The target was the cadherin domain of human protocadherin gamma-A10.

Target sequence: TLPEYRVSVPENLPVGTQLLTVTATDRDEGANGEVTYSFRKLPDTQLLKFQLNKYTGEIKISENLDYEETGFYEIEIQAEDGGAYLATAKVLITVEDVNDNSPEL

Starting sequence of the 90-residue minibinder: SLVKRLKKYLKKEFKKRMKRALALFANLAGQTRTLTASKGTTITIRLNGLGAANGKNSKQYKAFKKNTEKKMKKKFKKALKKAEAAEAAA

The two are predicted to dock like this:
Amino acid sequence: TLPEYRVSVPENLPVGTQLLTVTATDRDEGANGEVTYSFRKLPDTQLLKFQLNKYTGEIKISENLDYEETGFYEIEIQAEDGGAYLATAKVLITVEDVNDNSPEL
Amino acid sequence: SLVKRLKKYLKKEFKKRMKRALALFANLAGQTRTLTASKGTTITIRLNGLGAANGKNSKQYKAFKKNTEKKMKKKFKKALKKAEAAEAAA
Repeated sequence: TLPEYRVSVPENLPVGTQLLTVTATDRDEGANGEVTYSFRKLPDTQLLKFQLNKYTGEIKISENLDYEETGFYEIEIQAEDGGAYLATAKVLITVEDVNDNSPEL
Repeated sequence: SLVKRLKKYLKKEFKKRMKRALALFANLAGQTRTLTASKGTTITIRLNGLGAANGKNSKQYKAFKKNTEKKMKKKFKKALKKAEAAEAAA
């Protein structure tokens, strides 16, 4: 089972918002200057929504997150040190509807 | 009238929903979670997006506020049009 991080984010975040940063450290190696990050098993449609910086672990949104389109994302992030597997974590993102449904009388 | 009551309600609801949305955005700032994956390996996840101390003046906050206001006004206009049509039909 992978470690999981759950987060709720509002819809309508500006495109380019840096949403989160993943950092992996390896106590056995002492230095982590060559850690790289990649998405593990992310459907192509979700790849269009998020960009991951291979070297910094920064994840930004590249398209608007619209609750009515998709309210939930599951992202698996893999970290490697010098090409050797280091860790994988799962980030579970819930998109919050901040505008609610139309008012009804 | 139906339209007058709806306008009053929507004005209050707009303020309430904007306050809730902006509070949710403010809660995103600076959160960090550390996940321990295997022996000696730690994954730290930091939620970026805004600095809580500078949130209201940040470029991201202003853009989020503008985007949210625009979308909410559009939904409220639609509700008002429905109410106007219903009142005209009566």

All structures and binding outcomes described here were predicted computationally, not measured.

The first mutant had methionine in place of binder Arg20, a first-helix residue that grazed target Val98 and Asp100. With this change, the binder's predicted hold on the target was unchanged. Met20 made no lasting contact, suggesting that the arginine had contributed little. The starting design remained the parent sequence, the best so far and the basis for the next mutant.

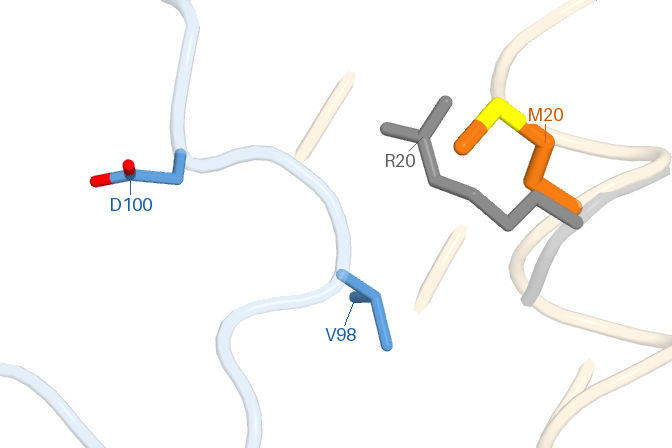
Methionine (orange) in place of binder Arg20 (gray), with target Val98 and Asp100 (blue). Throughout, dashed lines are the polar contacts of just the one model drawn; the description keeps to bonds found in a majority of the models.

Valine was next put in place of Leu35, which lay in the binder's first strand against target Pro3 and Glu4. The expected effect was that binding became neither stronger nor weaker, and the change was dropped. The shorter valine kept only Pro3, so the Glu4 contact appeared dispensable.

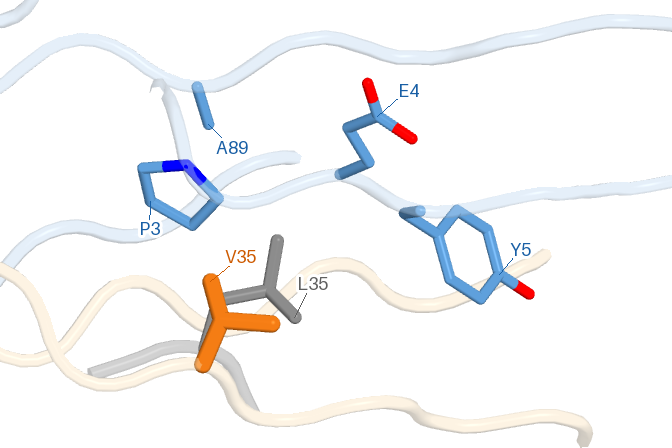
Valine in place of Leu35, with target Pro3, Glu4 and Tyr5.

Another mutant combined arginine in place of Lys16, asparagine in place of Gly40 and tyrosine in place of Phe64. In the binder's first helix, Lys16 had no stable partner; loop residue Gly40 brushed target Thr25, Asp26 and Arg27; and second-helix Phe64 rested on target Pro10, Asn12 and Leu13. This variant was predicted to engage the target more strongly than the parent sequence did, and replaced it. Asn40 formed a backbone hydrogen bond with target Arg27 and also bonded to Asp28, while Arg16 stayed free and Tyr64 kept the same neighbours. The added loop bonds offered a plausible explanation, although no change was tested alone.

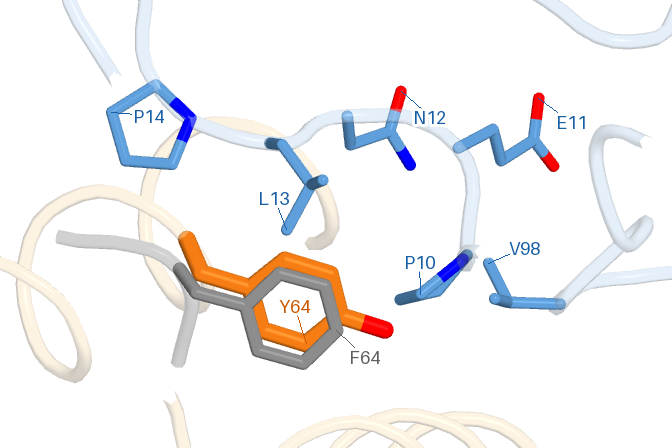
Tyrosine in place of Phe64, with target Pro10, Asn12 and Leu13.

As for methionine in place of Leu28, a binder loop residue touching target Pro10, the modelled binder ended up binding about as well as before, and leucine stayed. Met28 also reached target Val9, but either hydrophobic side chain seemed adequate.

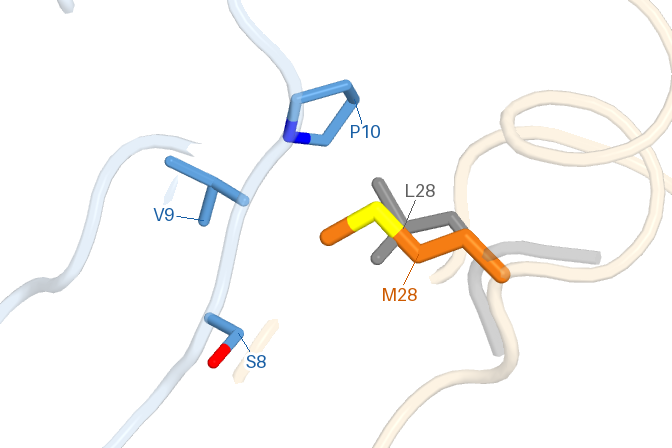
Methionine in place of Leu28, with target Val9 and Pro10.

The next mutant had glutamine in place of Arg17 and proline in place of both Arg20 and Asn40. The first-helix arginines had hydrogen-bonded to the target backbone at Asn99 and Asp97, respectively, and Asn40 to target Arg27 and Asp28. Predicted binding after these changes was far worse than that of the parent sequence, which was retained. No reliable bound arrangement emerged. Proline lacks a backbone amide hydrogen and may have disrupted the helix, the loop's bonding, or both.

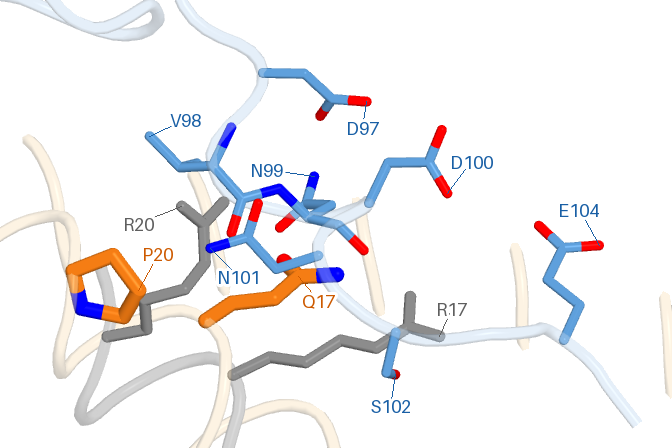
Glutamine in place of Arg17 and proline in place of Arg20, overlaid on the earlier pose, with target Asp97, Asn99 and Asp100.

Valine in place of Ile45, which met target Tyr5 from the binder's second strand, was expected to leave the binder about equally potent at binding and was not adopted. Val45 touched target Tyr5 and Val22, apparently a sufficient substitute as another β-branched residue suited to strands.

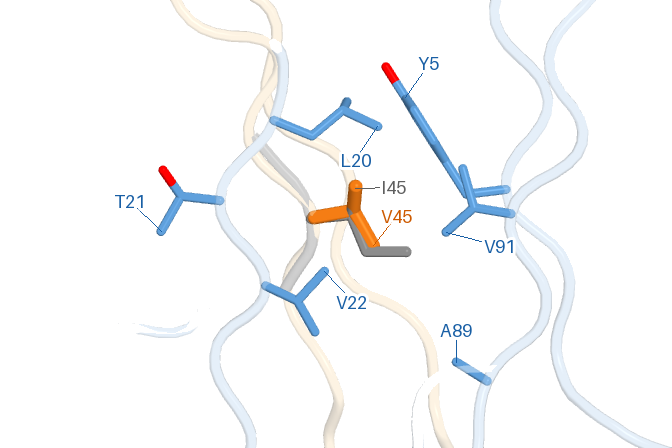
Valine in place of Ile45, with target Tyr5 and Val22.

Tyrosine was then put in place of Asn54, a binder loop residue without a regular target partner. With this change, the predicted hold tightened, and the mutant became the parent sequence. Tyr54 hydrogen-bonded to the backbone of target Gln18, probably because its longer side chain spanned a gap that asparagine could not.

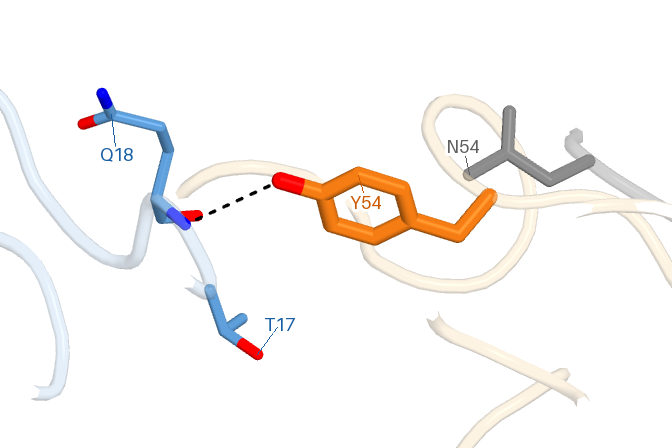
Tyrosine in place of Asn54, with target Thr17 and Gln18.

A further mutant carried glutamine in place of first-helix Leu24, isoleucine in place of second-strand Thr42 and valine in place of second-helix Thr68. These had contacted target Val98, Thr25 and Asn12, respectively. The predicted effect was that binding got neither stronger nor weaker, and none of the changes was kept. Gln24 hydrogen-bonded to target Glu96, and Ile42 preserved the backbone bond to Thr25 while reaching target Arg27, but Val68 lost the hydrogen bond to Asn12. Gains and losses may have cancelled.

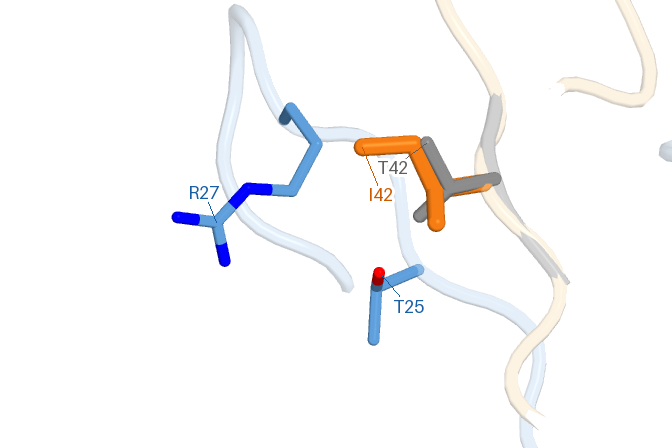
Isoleucine in place of Thr42, with target Thr25 and Arg27.

Alanine in place of Glu13, isoleucine in place of Leu35 and phenylalanine in place of Tyr64 were tested together. First-helix Glu13 had no stable partner, Leu35 touched target Pro3 and Glu4, and Tyr64 touched target Pro10, Asn12 and Leu13. In the model, this variant engaged the target less strongly than the parent sequence did and was discarded. Ile35 lost Glu4, while the other two positions were unaltered in their contacts. Since valine had lost Glu4 harmlessly, the contacts did not explain the decline.

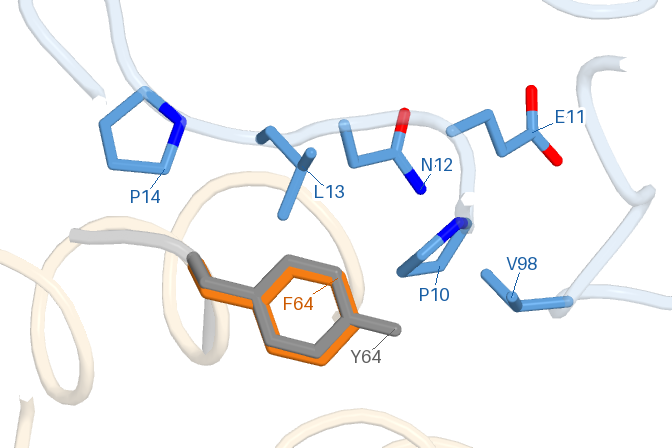
Phenylalanine in place of Tyr64, with target Pro10, Asn12 and Leu13.

Next came aspartate in place of the unengaged Glu13, with asparagine in place of both Arg17, which bonded to the backbone of target Asn99, and second-helix Gln60, which touched target Pro14. The binder ended up with worse predicted binding, so the parent sequence stood. Both asparagines kept those partners and Asp13 only skimmed the target, but binder Tyr54 lost its bond to target Gln18. That indirect loss may have contributed.

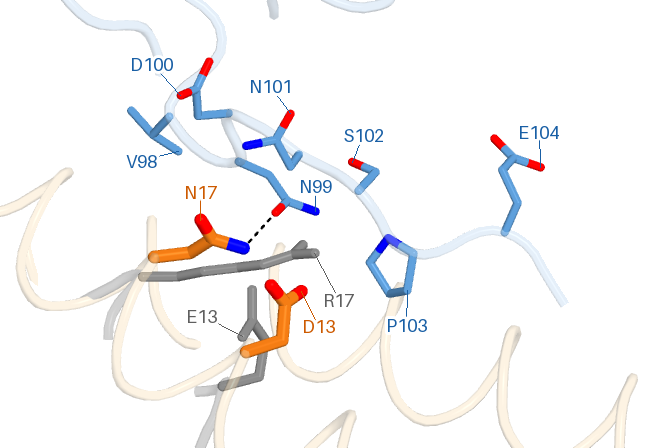
Asparagine in place of Arg17 and aspartate in place of Glu13, with target Asn99 and Asn101.

The following mutant had glutamate in place of Ala53, asparagine in place of Tyr54 and phenylalanine in place of Tyr64. Loop residue Ala53 had no fixed partner, Tyr54 bonded to target Gln18, and Tyr64 lay on target Pro10, Asn12 and Leu13. Computed binding was far worse than that of the parent sequence, and the changes were dropped. Neither Glu53 nor Asn54 held a contact, while Phe64 kept the same ones. Undoing the gain from Tyr54 probably explained part of the decline.

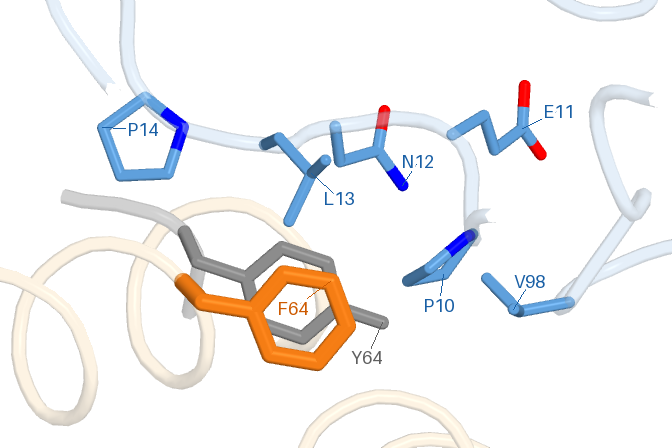
Phenylalanine in place of Tyr64, beside the target stretch from Pro10 to Pro14.

Tyrosine in place of Arg17 was combined with methionine in place of Leu24, lysine in place of Ala29 and asparagine in place of Thr68. Arg17 had bonded to target Asn99, Leu24 touched target Val98, loop residue Ala29 was free, and Thr68 bonded to target Asn12. Together, the changes were predicted to render the binder more potent at binding, and all entered the parent sequence. Tyr17 lay against target Val98 and Asn99, Met24 spanned target Pro10, Glu96 and Val98, and Asn68 both bonded to and packed against Asn12. Lys29 remained free. Broader packing was the likely benefit, though individual contributions were unresolved.

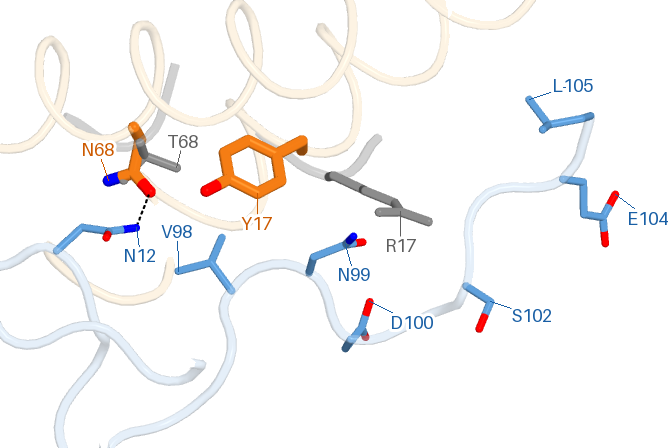
Tyrosine in place of Arg17 and asparagine in place of Thr68, with target Asn12, Val98 and Asn99.

With arginine in place of Leu50, a binder loop residue resting on target Leu13, the predicted hold loosened, and leucine was kept. Arg50 found no stable partner, presumably because a charged side chain suited this hydrophobic spot poorly.

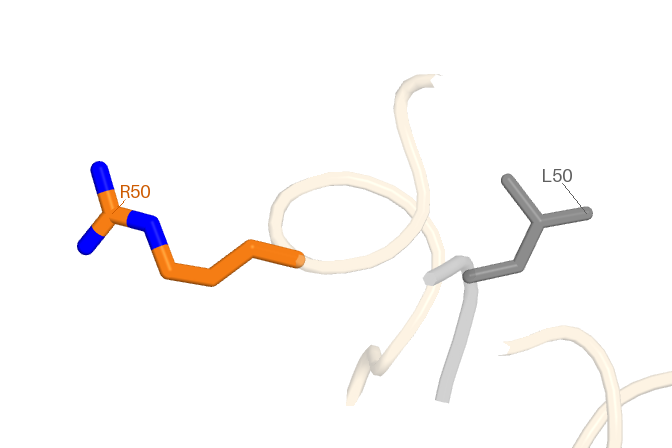
Arginine in place of Leu50, with the old binder overlaid on the new pose.

Glutamine was tried in place of first-helix Tyr9, which leaned on target Leu105. The computed effect was that binding grew neither stronger nor weaker, and tyrosine stayed. Gln9 merely brushed target Glu104 and Leu105, suggesting that packing at this end of the domain mattered little.

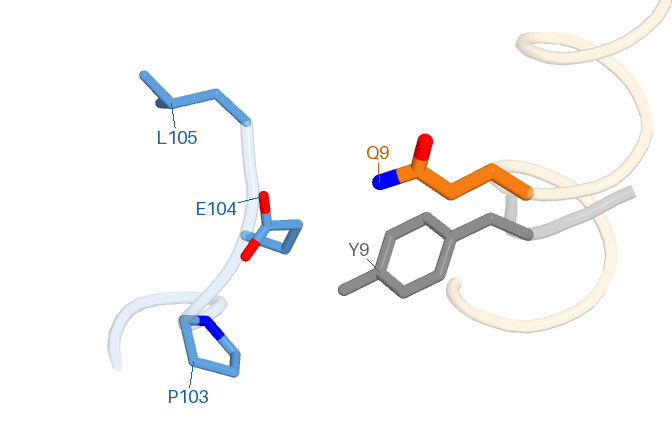
Glutamine in place of Tyr9, with target Glu104 and Leu105.

Another mutant had phenylalanine in place of Leu6, histidine in place of Tyr17, lysine in place of Ala37 and arginine in place of Gln60. First-helix Leu6 was unengaged, and Tyr17 covered target Val98 and Asn99. First-strand Ala37 grazed target Pro3 and Ala87, as Gln60 did target Pro14, Gly16 and Thr17. This variant was predicted to engage the target less strongly than the parent sequence did and was set aside. Phe6 and Arg60 gained contacts, but His17 lost Val98, Lys37 held none, and binder Ile43 and Tyr54 also lost interactions. The added contacts apparently could not offset those losses.

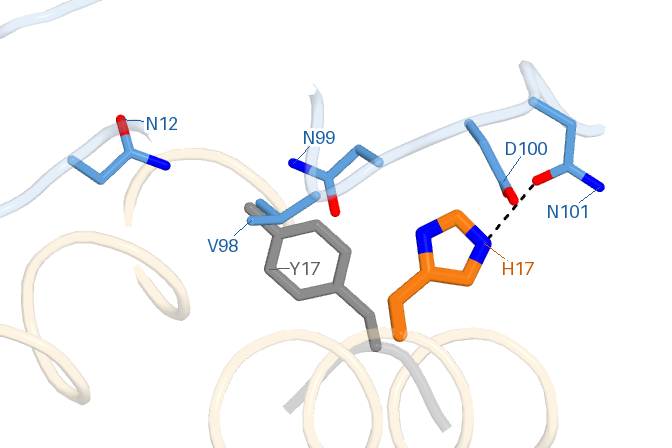
Histidine in place of Tyr17, with target Val98 and Asn99.

Valine in place of Arg16, leucine in place of Ile45 and isoleucine in place of Tyr54 altered residues that contacted target Asn99, Tyr5 and Gln18, respectively. The modelled binder ended up binding far worse, and the parent sequence stood. Leu45 added packing against target Leu20 and Val91, but Val16 and Ile54 disengaged. Their nonpolar side chains could not supply the former hydrogen bonds, a likely cause of the decline.

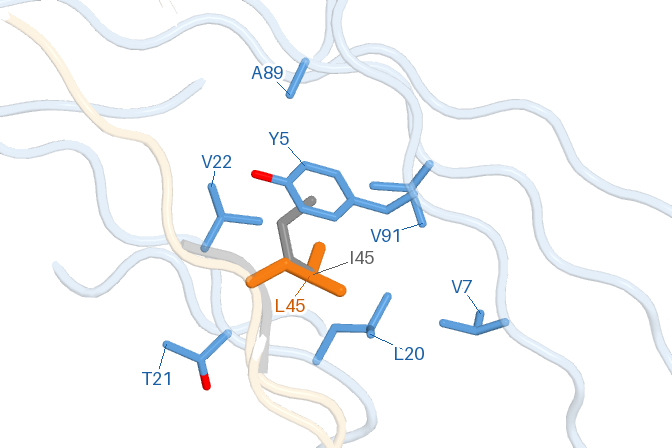
Leucine in place of Ile45, with target Tyr5, Leu20 and Val91.

Lysine was put in place of Arg20, which now formed a salt bridge with target Asp100 and a hydrogen bond to the backbone of target Val98. Predicted binding after this change was on par with that of the parent sequence, which was retained. Lys20, also positive, kept the salt bridge, so the lost backbone bond seemed expendable.

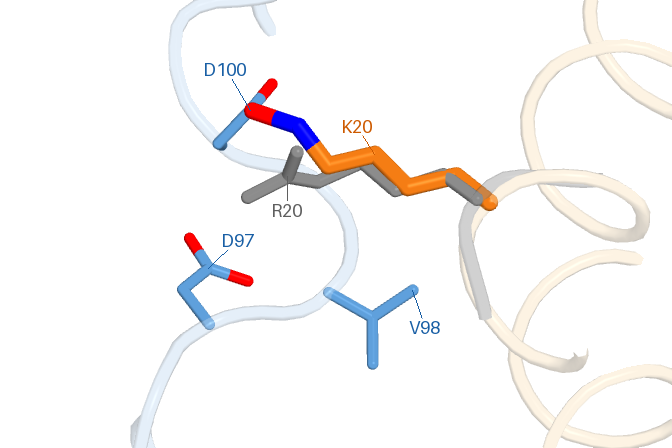
Lysine in place of Arg20, with target Val98 and Asp100.

Alanine in place of Gln31, aspartate in place of Thr41 and phenylalanine in place of Leu50 came next. First-strand Gln31 had hydrogen-bonded to target Tyr5, second-strand Thr41 touched target Leu86, and Leu50 touched target Leu13. The changes were expected to render the binder far less potent at binding and were rejected. The binder shifted: Ala31 disengaged, Asp41 scarcely reached Leu86, and Phe50 moved to target Leu19. Target Thr25 paired with binder Thr44 instead of Thr42, and binder Asn40 lost its backbone bond, suggesting that the strand had slipped out of register.

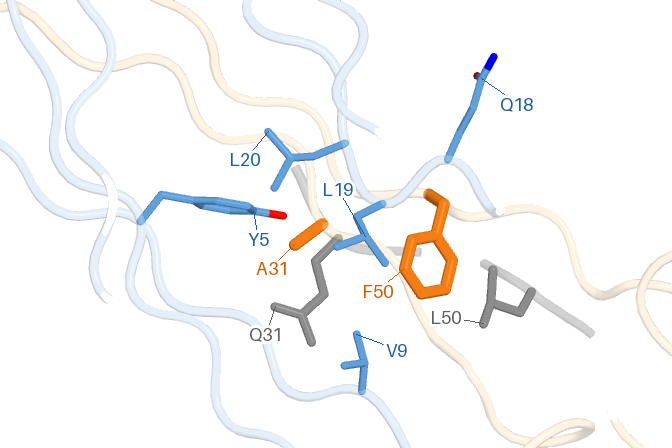
Phenylalanine in place of Leu50 and alanine in place of Gln31, with target Tyr5 and Leu19 and the old binder overlaid on the new pose.

A further mutant had lysine in place of both Arg16 and Thr41, arginine in place of Tyr17 and threonine in place of Asn68. On the target, Arg16 had contacted Asn99, Thr41 had met Leu86, Tyr17 had covered Val98 and Asn99, and Asn68 had held Asn12. With these changes, the predicted hold loosened greatly, and none was kept. Lys41 gained a salt bridge to target Asp26, but Lys16 disengaged, Arg17 and Thr68 made hydrogen bonds without the former packing, and binder Met24 lost target Pro10. These losses probably outweighed the new charge pair.

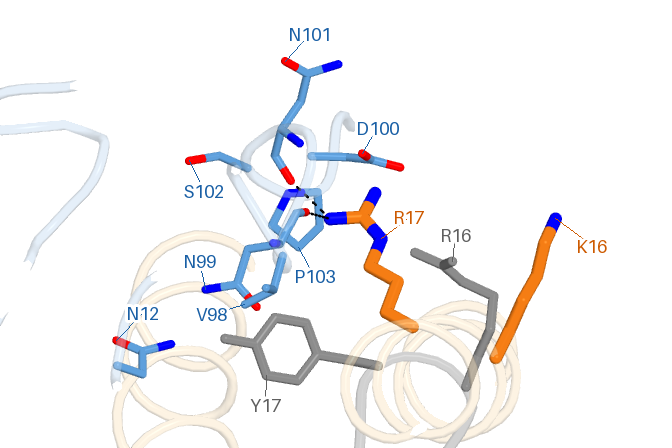
Arginine in place of Tyr17 and lysine in place of Arg16, with target Val98, Asn99 and Asn101.

The best design carried Arg16, Tyr17, Met24, Lys29, Asn40, Tyr54, Tyr64 and Asn68. It had a confidently modelled interface and was predicted to bind far better than the starting design.

Final sequence: SLVKRLKKYLKKEFKRYMKRALAMFANLKGQTRTLTASKNTTITIRLNGLGAAYGKNSKQYKAYKKNNEKKMKKKFKKALKKAEAAEAAA

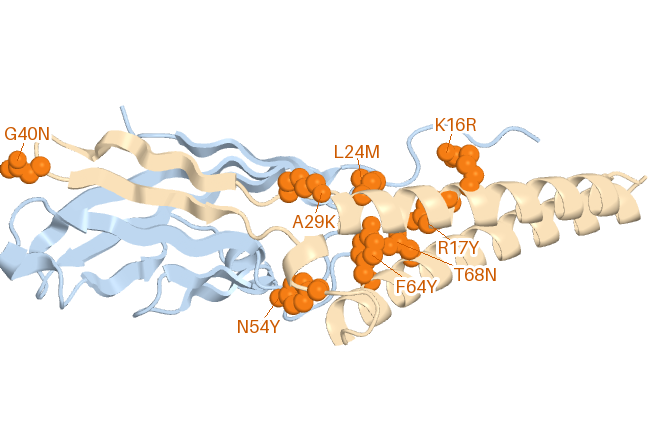
The final complex, with the target pale blue, the binder pale orange and side chains that differ from the start as orange spheres.

Overall, the predictions favored a binder whose backbone at positions 40, 42, 44, 46 and 48 paired with target Arg27, Thr25, Thr23, Thr21 and Leu19, supported by hydrophobic side chains at binder positions 43, 45 and 47. Single changes favored tyrosine at 54, reaching the backbone of target Gln18, and leucine over arginine at 50, against target Leu13. Combined changes pointed less certainly to asparagine at 40, tyrosine at 64 and asparagine at 68, the latter two around target Asn12, and to Arg16, Tyr17 and Met24 along the target stretch from Glu96 to Asn99. Binder positions 9, 20, 28, 35 and 45 tolerated the single changes tried. The predictions disfavored mutants that put prolines in the first helix and pairing loop, shifted the strand register, lost the Tyr54 hydrogen bond, or traded established packing for new contacts elsewhere.